Engineer: The target is a nitroreductase family deazaflavin-dependent oxidoreductase from Actinomycetes.

Target sequence: MKAAWLGLLKHSLNRVTVPLARSGRGPFALVRHVGRRSGRPYETPLLLARLGDDFVAELTYGPDVDWYRNVVAAGHCQVITGGIVHEIDRIEILPADDGLRAFGNPAAVVLRLLRRRDFRLLHVATTQSGMP

Starting minibinder sequence: NGNASNFQILAIHFFVAIDSPIQDPSYTKKDILKLAKKIYDVVYSEAKNKREKKQAKKLYKAAQKVIKDLTKENSDAFAKAFAEIFQ

In silico complex, binder last:
Amino acid sequence: MKAAWLGLLKHSLNRVTVPLARSGRGPFALVRHVGRRSGRPYETPLLLARLGDDFVAELTYGPDVDWYRNVVAAGHCQVITGGIVHEIDRIEILPADDGLRAFGNPAAVVLRLLRRRDFRLLHVATTQSGMP
Amino acid sequence: NGNASNFQILAIHFFVAIDSPIQDPSYTKKDILKLAKKIYDVVYSEAKNKREKKQAKKLYKAAQKVIKDLTKENSDAFAKAFAEIFQ
């Protein structure tokens, strides 16, 4: 039941979110990651916050989702936003208060109502400063 | 131009918010409906015009239906109401 419902909803969502993410103009950043088993590249649209030069993800469905497992296994990924590619060289747990602050209002109001506390910092590699 | 508005960003958070508590067996339908109302109020407060206010209401009504009765028809209606916000 849960899996079938997720399939229907995911299909409907992807008709909206995937084109927005690929255009580089939507509310989503793309996380580009490599399948650990397949070796193939994947892109996953996520709504990321900024923390300084870094990005913050909120793990709505926990740490067992495919994109996150791939990123952890590789120890790196790319974040694409506004047509700019950011190299990510480290992923770490971010304290919940810092995660909520990074998202800011009004999004943080919703995240607090949902008791979201599971955040990760995606550290932008320092050698990427000055990229076009 | 091309950037999502606060209203559209909040609509995404609303959609994800409704989906995730439905997945959690510790939440009752009453709990989820109460959360939906609170989040809807935030979304509605960011609507800038009559069209966005109407879209927020449509999304909220569709959310109530899918929370009360998780069917393909109600799921499709909820997803459609969400998608219209990005037209």

Analyst: All structures and binding changes here are computational predictions, not measurements.

Engineer: The binder's Leu10, in helix 1, rests against target Pro106. What does Leu10Phe do?

Analyst: It scores below the starting design, which remains the parent sequence. Phenylalanine still meets Pro106, but binder His13 loses target Leu47, and binder Ile39 loses target Leu114. The ring may nudge these neighbors out of place.

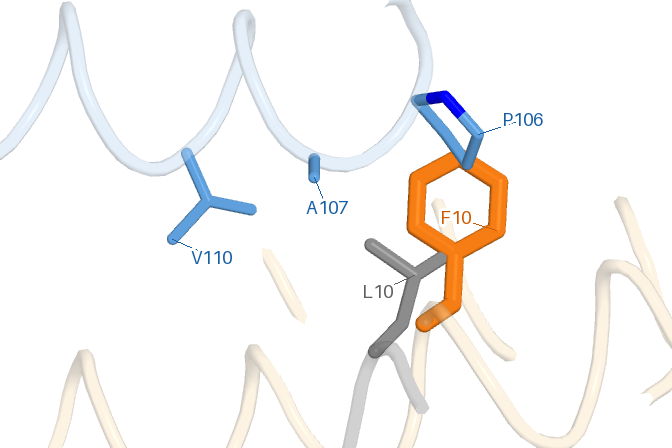
Leu10Phe, with the old side chain gray, the new one orange, and target Pro106, Ala107 and Val110 blue. These views use one predicted model apiece and draw its polar contacts as dashes; some don't hold up in repeat predictions, and the text doesn't count them.

Engineer: What about Ile12Ser? That helix 1 isoleucine touches Pro27 and Phe28 in a target loop.

Analyst: The modelled interface improves greatly, and Ile12Ser joins the parent sequence. Serine contacts target Phe28 and Leu47, binder Ala4 reaches target Gly26, and binder Gln23 hydrogen-bonds to the backbone of target Leu6. A smaller side chain probably lets the helix settle closer.

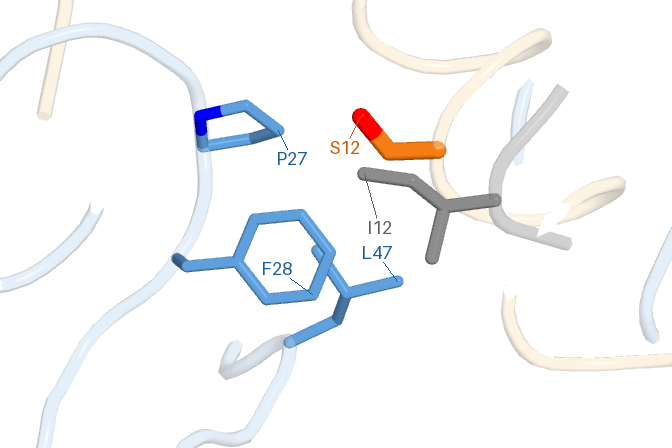
Ile12Ser beside target Pro27, Phe28 and Leu47.

Engineer: Leu70, in a binder loop, leans on target Trp5. How does Leu70Pro fare?

Analyst: It scores about level with the parent sequence and is not kept. Proline only grazes target Leu8, suggesting that the Trp5 contact contributes little.

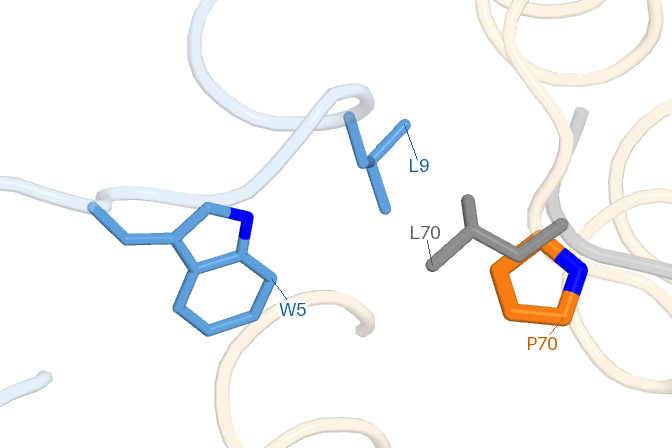
Leu70Pro with target Trp5 and Leu9.

Engineer: In binder helix 4, Ala83 meets target Val16. And if the edit is Ala83Leu?

Analyst: It is computed to be neutral, so alanine stays. Leucine touches target Val16 and Leu20. Binder Phe15 and Ala79 gain contact with Val16 while binder Phe82 loses it, so the packing may simply be redistributed.

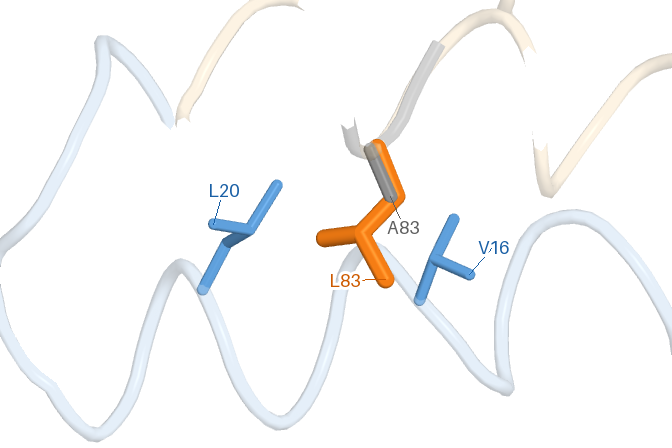
Ala83Leu with target Val16 and Leu20.

Engineer: Leu70Gly removes the side chain lying against target Trp5. Does that matter?

Analyst: The modelled interface holds steady, and leucine remains. Glycine only brushes target Trp5 and Leu8, again implying that this side chain is dispensable.

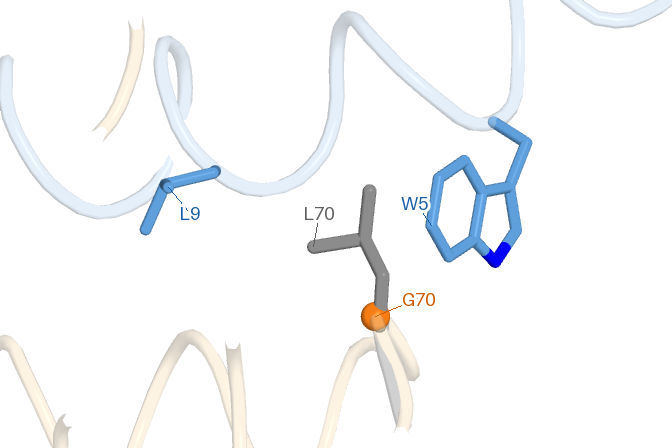
Leu70Gly near target Trp5 and Leu9.

Engineer: Binder Ser75, in helix 4, contacts target Leu9. How does Ser75Val compare?

Analyst: It scores about the same and is set aside. Valine keeps Leu9 and adds target Ser12, but that serine loses its hydrogen bond to binder Asp76 and its contact with binder Ala79. The gain and losses may cancel.

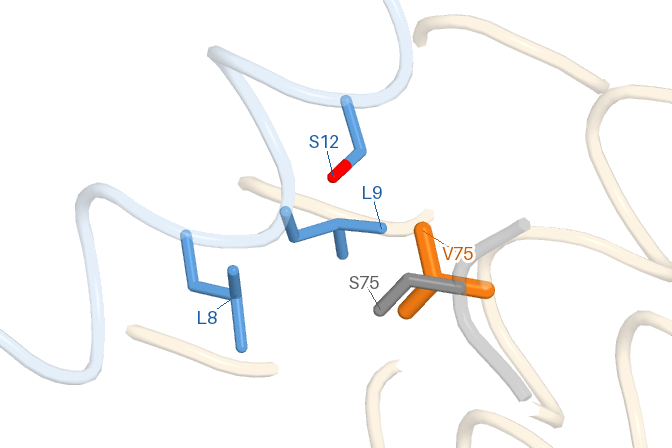
Ser75Val with target Leu8, Leu9 and Ser12.

Engineer: Back at the leucine facing target Pro106, what happens with Leu10Tyr?

Analyst: The modelled interface deteriorates sharply, so leucine stays. Tyrosine retains Pro106, and some contacts appear, including binder Ile9 with that proline. However, binder Val16, Lys38 and Phe82 lose target Phe28, Leu113 and Val16, respectively. As with phenylalanine, aromatic bulk seems to disturb how the binder sits, and the hydroxyl may be hard to accommodate on this nonpolar patch.

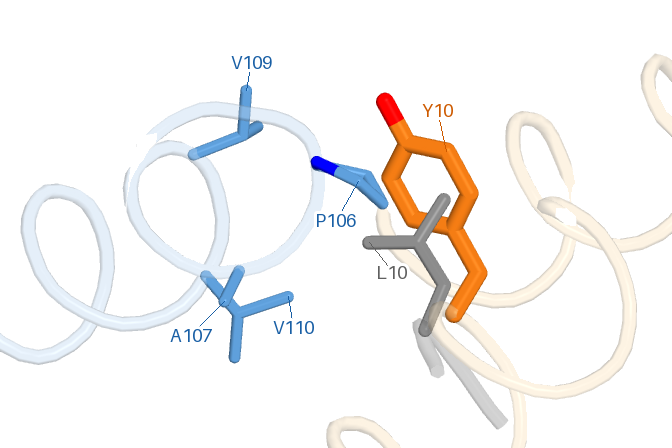
Leu10Tyr with target Pro106, Ala107, Val109 and Val110.

Engineer: Ala83Val puts a branched residue where alanine touches target Val16. What follows?

Analyst: The design roughly ties with the parent sequence and is not adopted. Valine keeps that contact, and binder Phe15 and Ala79 again replace Phe82 against target Val16. The extra bulk appears merely tolerated.

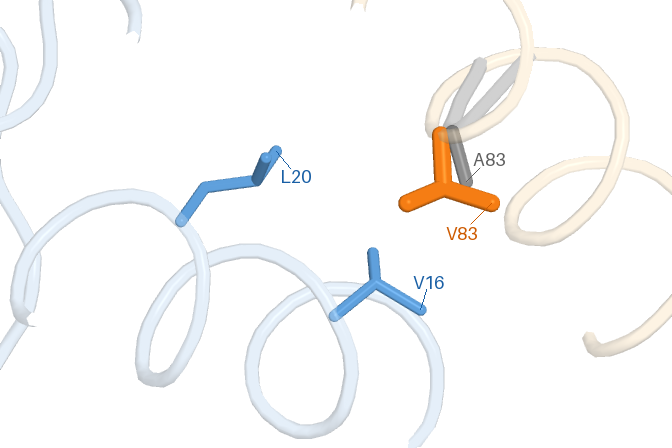
Ala83Val beside target Val16 and Leu20.

Engineer: And the longer, flexible Ala83Met, at that same contact with target Val16?

Analyst: It too is computed to be neutral, and alanine remains. Methionine spans target Val16 and Leu20, and binder Phe15 and Ala79 also reach Val16, while binder Gln23 loses its hydrogen bond to target Leu6. Covering more of this patch apparently brings no net benefit.

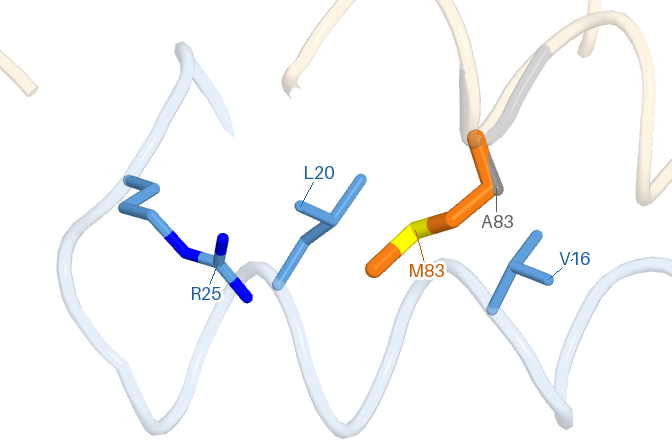
Ala83Met with target Val16, Leu20 and Arg25.

Engineer: Phe15, in binder helix 1, lies against target Leu13 and Thr17. What does Phe15Ala do?

Analyst: It scores above the parent sequence and is carried forward with Ile12Ser. Alanine keeps only Leu13, but binder Ile18 and Ser75 gain target Leu9 and Leu8, respectively, and binder Asp19 hydrogen-bonds to the backbone of target Lys10. Binder Gln23 loses its bond to target Leu6, and binder Lys38 leaves target Leu113. Removing the ring plausibly lets this target helix nestle closer.

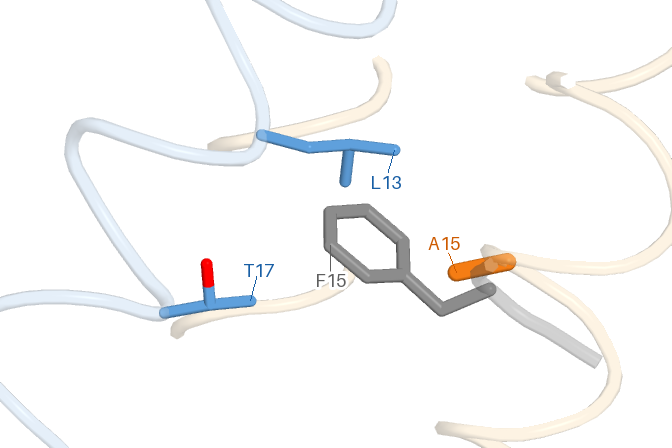
Phe15Ala with target Leu13 and Thr17.

Engineer: Binder Ser75 now touches target Leu8 and Leu9. What about Ser75Gln?

Analyst: That edit is computed to be unfavorable and is dropped. Glutamine keeps both leucines, and binder Phe82 gains target Thr17. But binder Asn1 loses a hydrogen bond to target Thr81, and binder Ser12 loses target Pro27. A long polar side chain may fit here less easily than compact serine or valine.

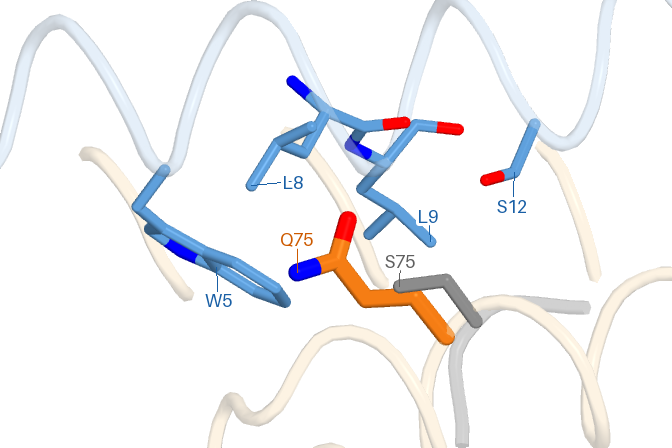
Ser75Gln with target Trp5, Leu8, Leu9 and Ser12.

Engineer: The binder's C-terminal Gln87 just skims target Arg25. Does Gln87Asn change anything?

Analyst: The modelled interface is about as good as before, and glutamine stays. Asparagine has the same glancing contact, so this position probably contributes little.

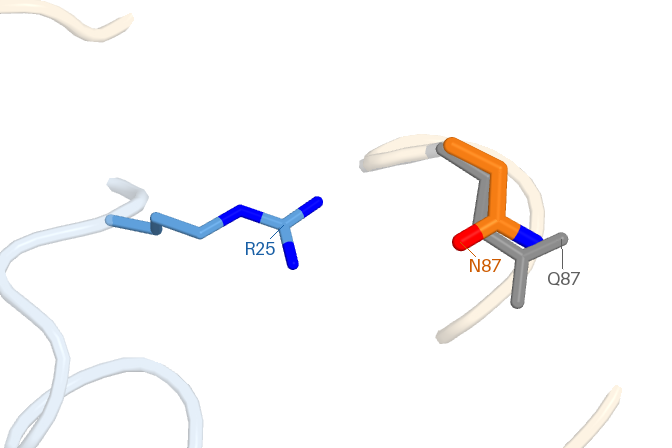
Gln87Asn near target Arg25.

Engineer: Ile39, in binder helix 2, contacts target Val110 and Leu114. How does Ile39Leu do?

Analyst: It scores on a par with the parent sequence, which stands. Leucine keeps only Val110. Binder Asp19 gains packing against target Tyr61, while binder Asn1, Ala15 and Ile18 lose target Thr81, Leu13 and Leu9, respectively. The contacts don't explain why these losses cost so little.

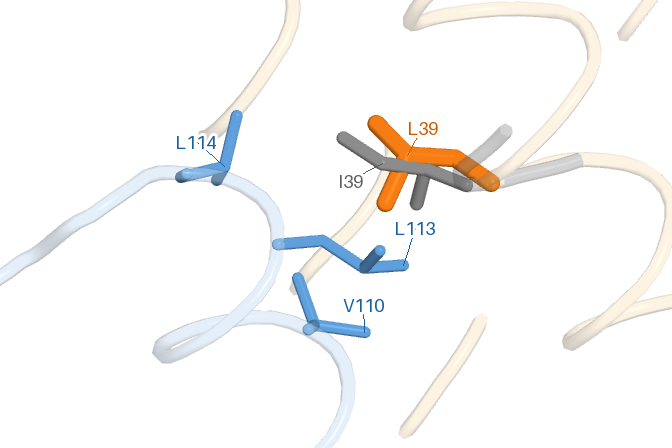
Ile39Leu with target Val110, Leu113 and Leu114.

Engineer: Pro21, in binder helix 1, has no consistent contact with the target. What comes of Pro21Leu?

Analyst: It is computed to be favorable and enters the parent sequence. Leucine reaches target Leu114, although binder Ile18 loses target Leu9. The new hydrophobic contact may help, as may replacing a residue poorly suited to helices.

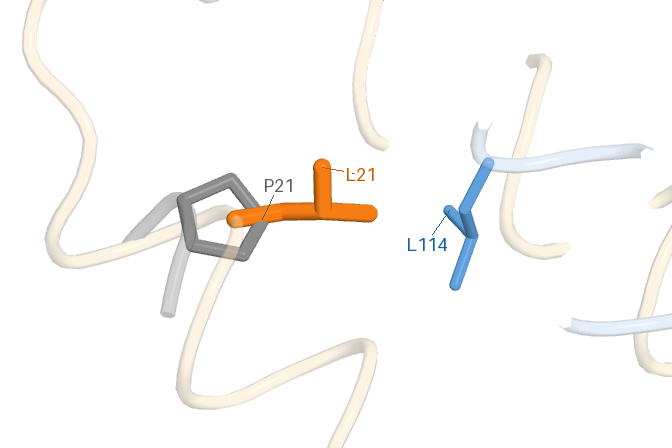
Pro21Leu beside target Leu114.

Engineer: Binder Leu35, in helix 2, lightly brushes target Leu113 and Leu114. And Leu35Val?

Analyst: The design scores much the same, so leucine stays. Valine only grazes Leu114, and binder Asn1 loses its backbone hydrogen bond with target Gly26. Position 35 seems peripheral.

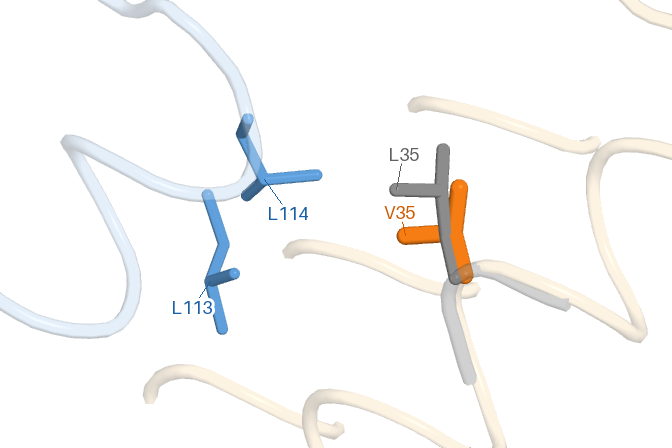
Leu35Val with target Leu113 and Leu114.

Engineer: Binder Leu70 now sits against target Trp5, Leu6 and Leu8. What does Leu70Met give?

Analyst: The computed effect is neutral, and the edit is left out. Methionine trades Leu6 for target Leu9, and binder Gln23 also loses Leu6. Taken with proline and glycine, this suggests a permissive position.

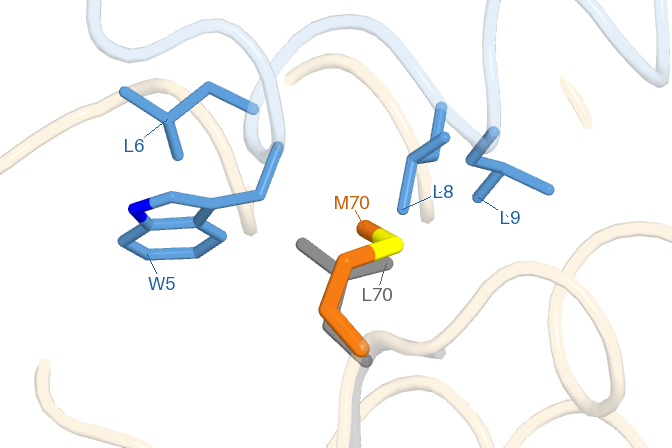
Leu70Met with target Trp5, Leu6, Leu8 and Leu9.

Engineer: The binder's N-terminal Asn1 shares a backbone hydrogen bond with target Gly26. How about Asn1Gln?

Analyst: It scores about level, and asparagine remains. Glutamine preserves the bond and adds contact with target Pro27. Because the bond joins two backbones, the side chain probably matters little.

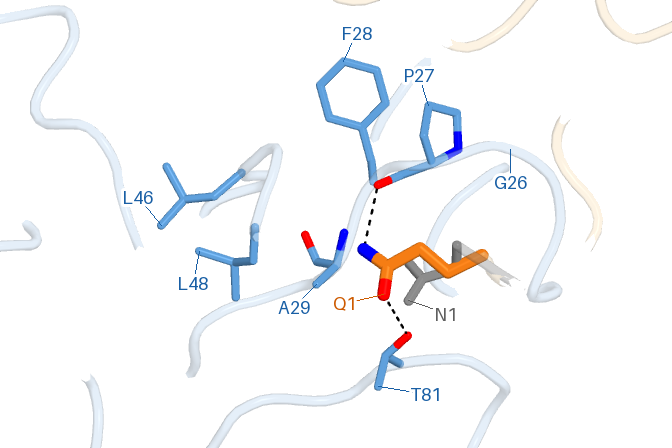
Asn1Gln with target residues including Gly26, Pro27, Phe28 and Thr81.

Engineer: Ala17, in binder helix 1, scarcely reaches target Leu114. What happens with Ala17Tyr?

Analyst: The modelled interface neither improves nor deteriorates appreciably, so alanine stays. Tyrosine hydrogen-bonds to target Glu58 and contacts target Thr60, Leu111, Leu114 and Arg116. Binder Ser20 gains Thr60 but loses its hydrogen bond to Arg116, and binder Leu21 loses Leu114. The ring seems to win contacts at its neighbors' expense.

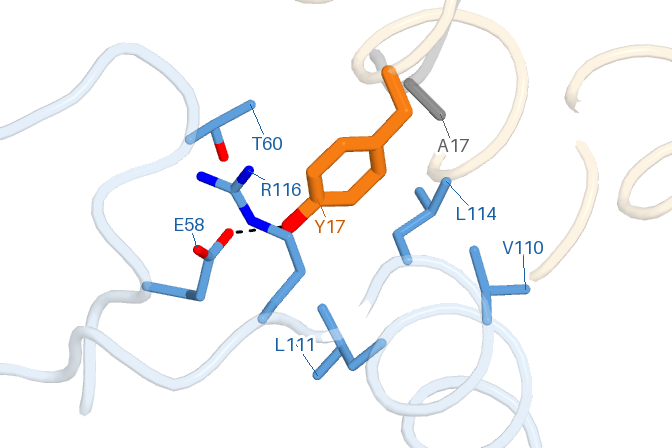
Ala17Tyr with target Glu58, Thr60, Val110, Leu111, Leu114 and Arg116.

Engineer: Which design ranks highest overall?

Analyst: The one combining Ile12Ser, Phe15Ala and Pro21Leu. It scores far above the starting design, and its interface is predicted with confidence.

Its sequence: NGNASNFQILASHFAVAIDSLIQDPSYTKKDILKLAKKIYDVVYSEAKNKREKKQAKKLYKAAQKVIKDLTKENSDAFAKAFAEIFQ

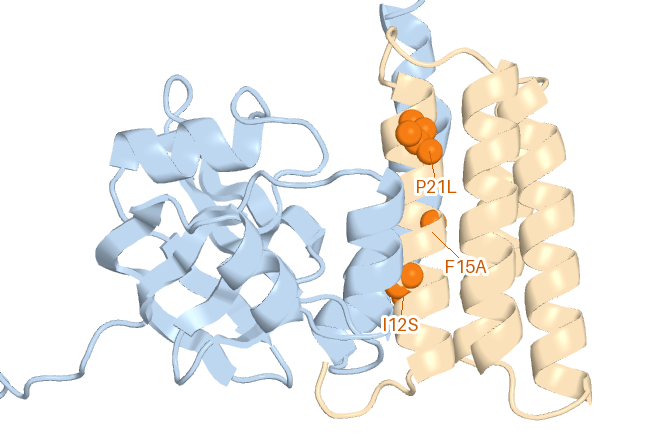
The whole final complex, with the target pale blue, the binder pale orange, and side chains that differ from the start as orange spheres.

Engineer: So what does this target want from a binder?

Analyst: The predictions favor a close, largely hydrophobic fit carried by binder helices 1 and 4. In helix 1, they prefer leucine at position 10 against target Pro106, a small residue at 12 by target Phe28 and Leu47, another at 15 by target Leu13, and leucine at 21 against target Leu114.

In the model, binder His13 and Val16 add packing around target Leu47, while binder Phe78, Phe82 and Phe86 cover target Leu9, Leu13, Val16 and Leu20. Binder Asp19, Ser20 and Asp76 hydrogen-bond to target Tyr61, Arg116 and Ser12, respectively. No edit tests these positions, so their value is inferred from contacts alone.

The predictions argue against aromatic rings at binder position 10, glutamine at 75, and restoring bulk at 12 or 15. Positions 70 and 83 tolerate varied side chains without benefit, and extra contacts, like those of tyrosine at 17, need not strengthen predicted binding when they displace existing ones.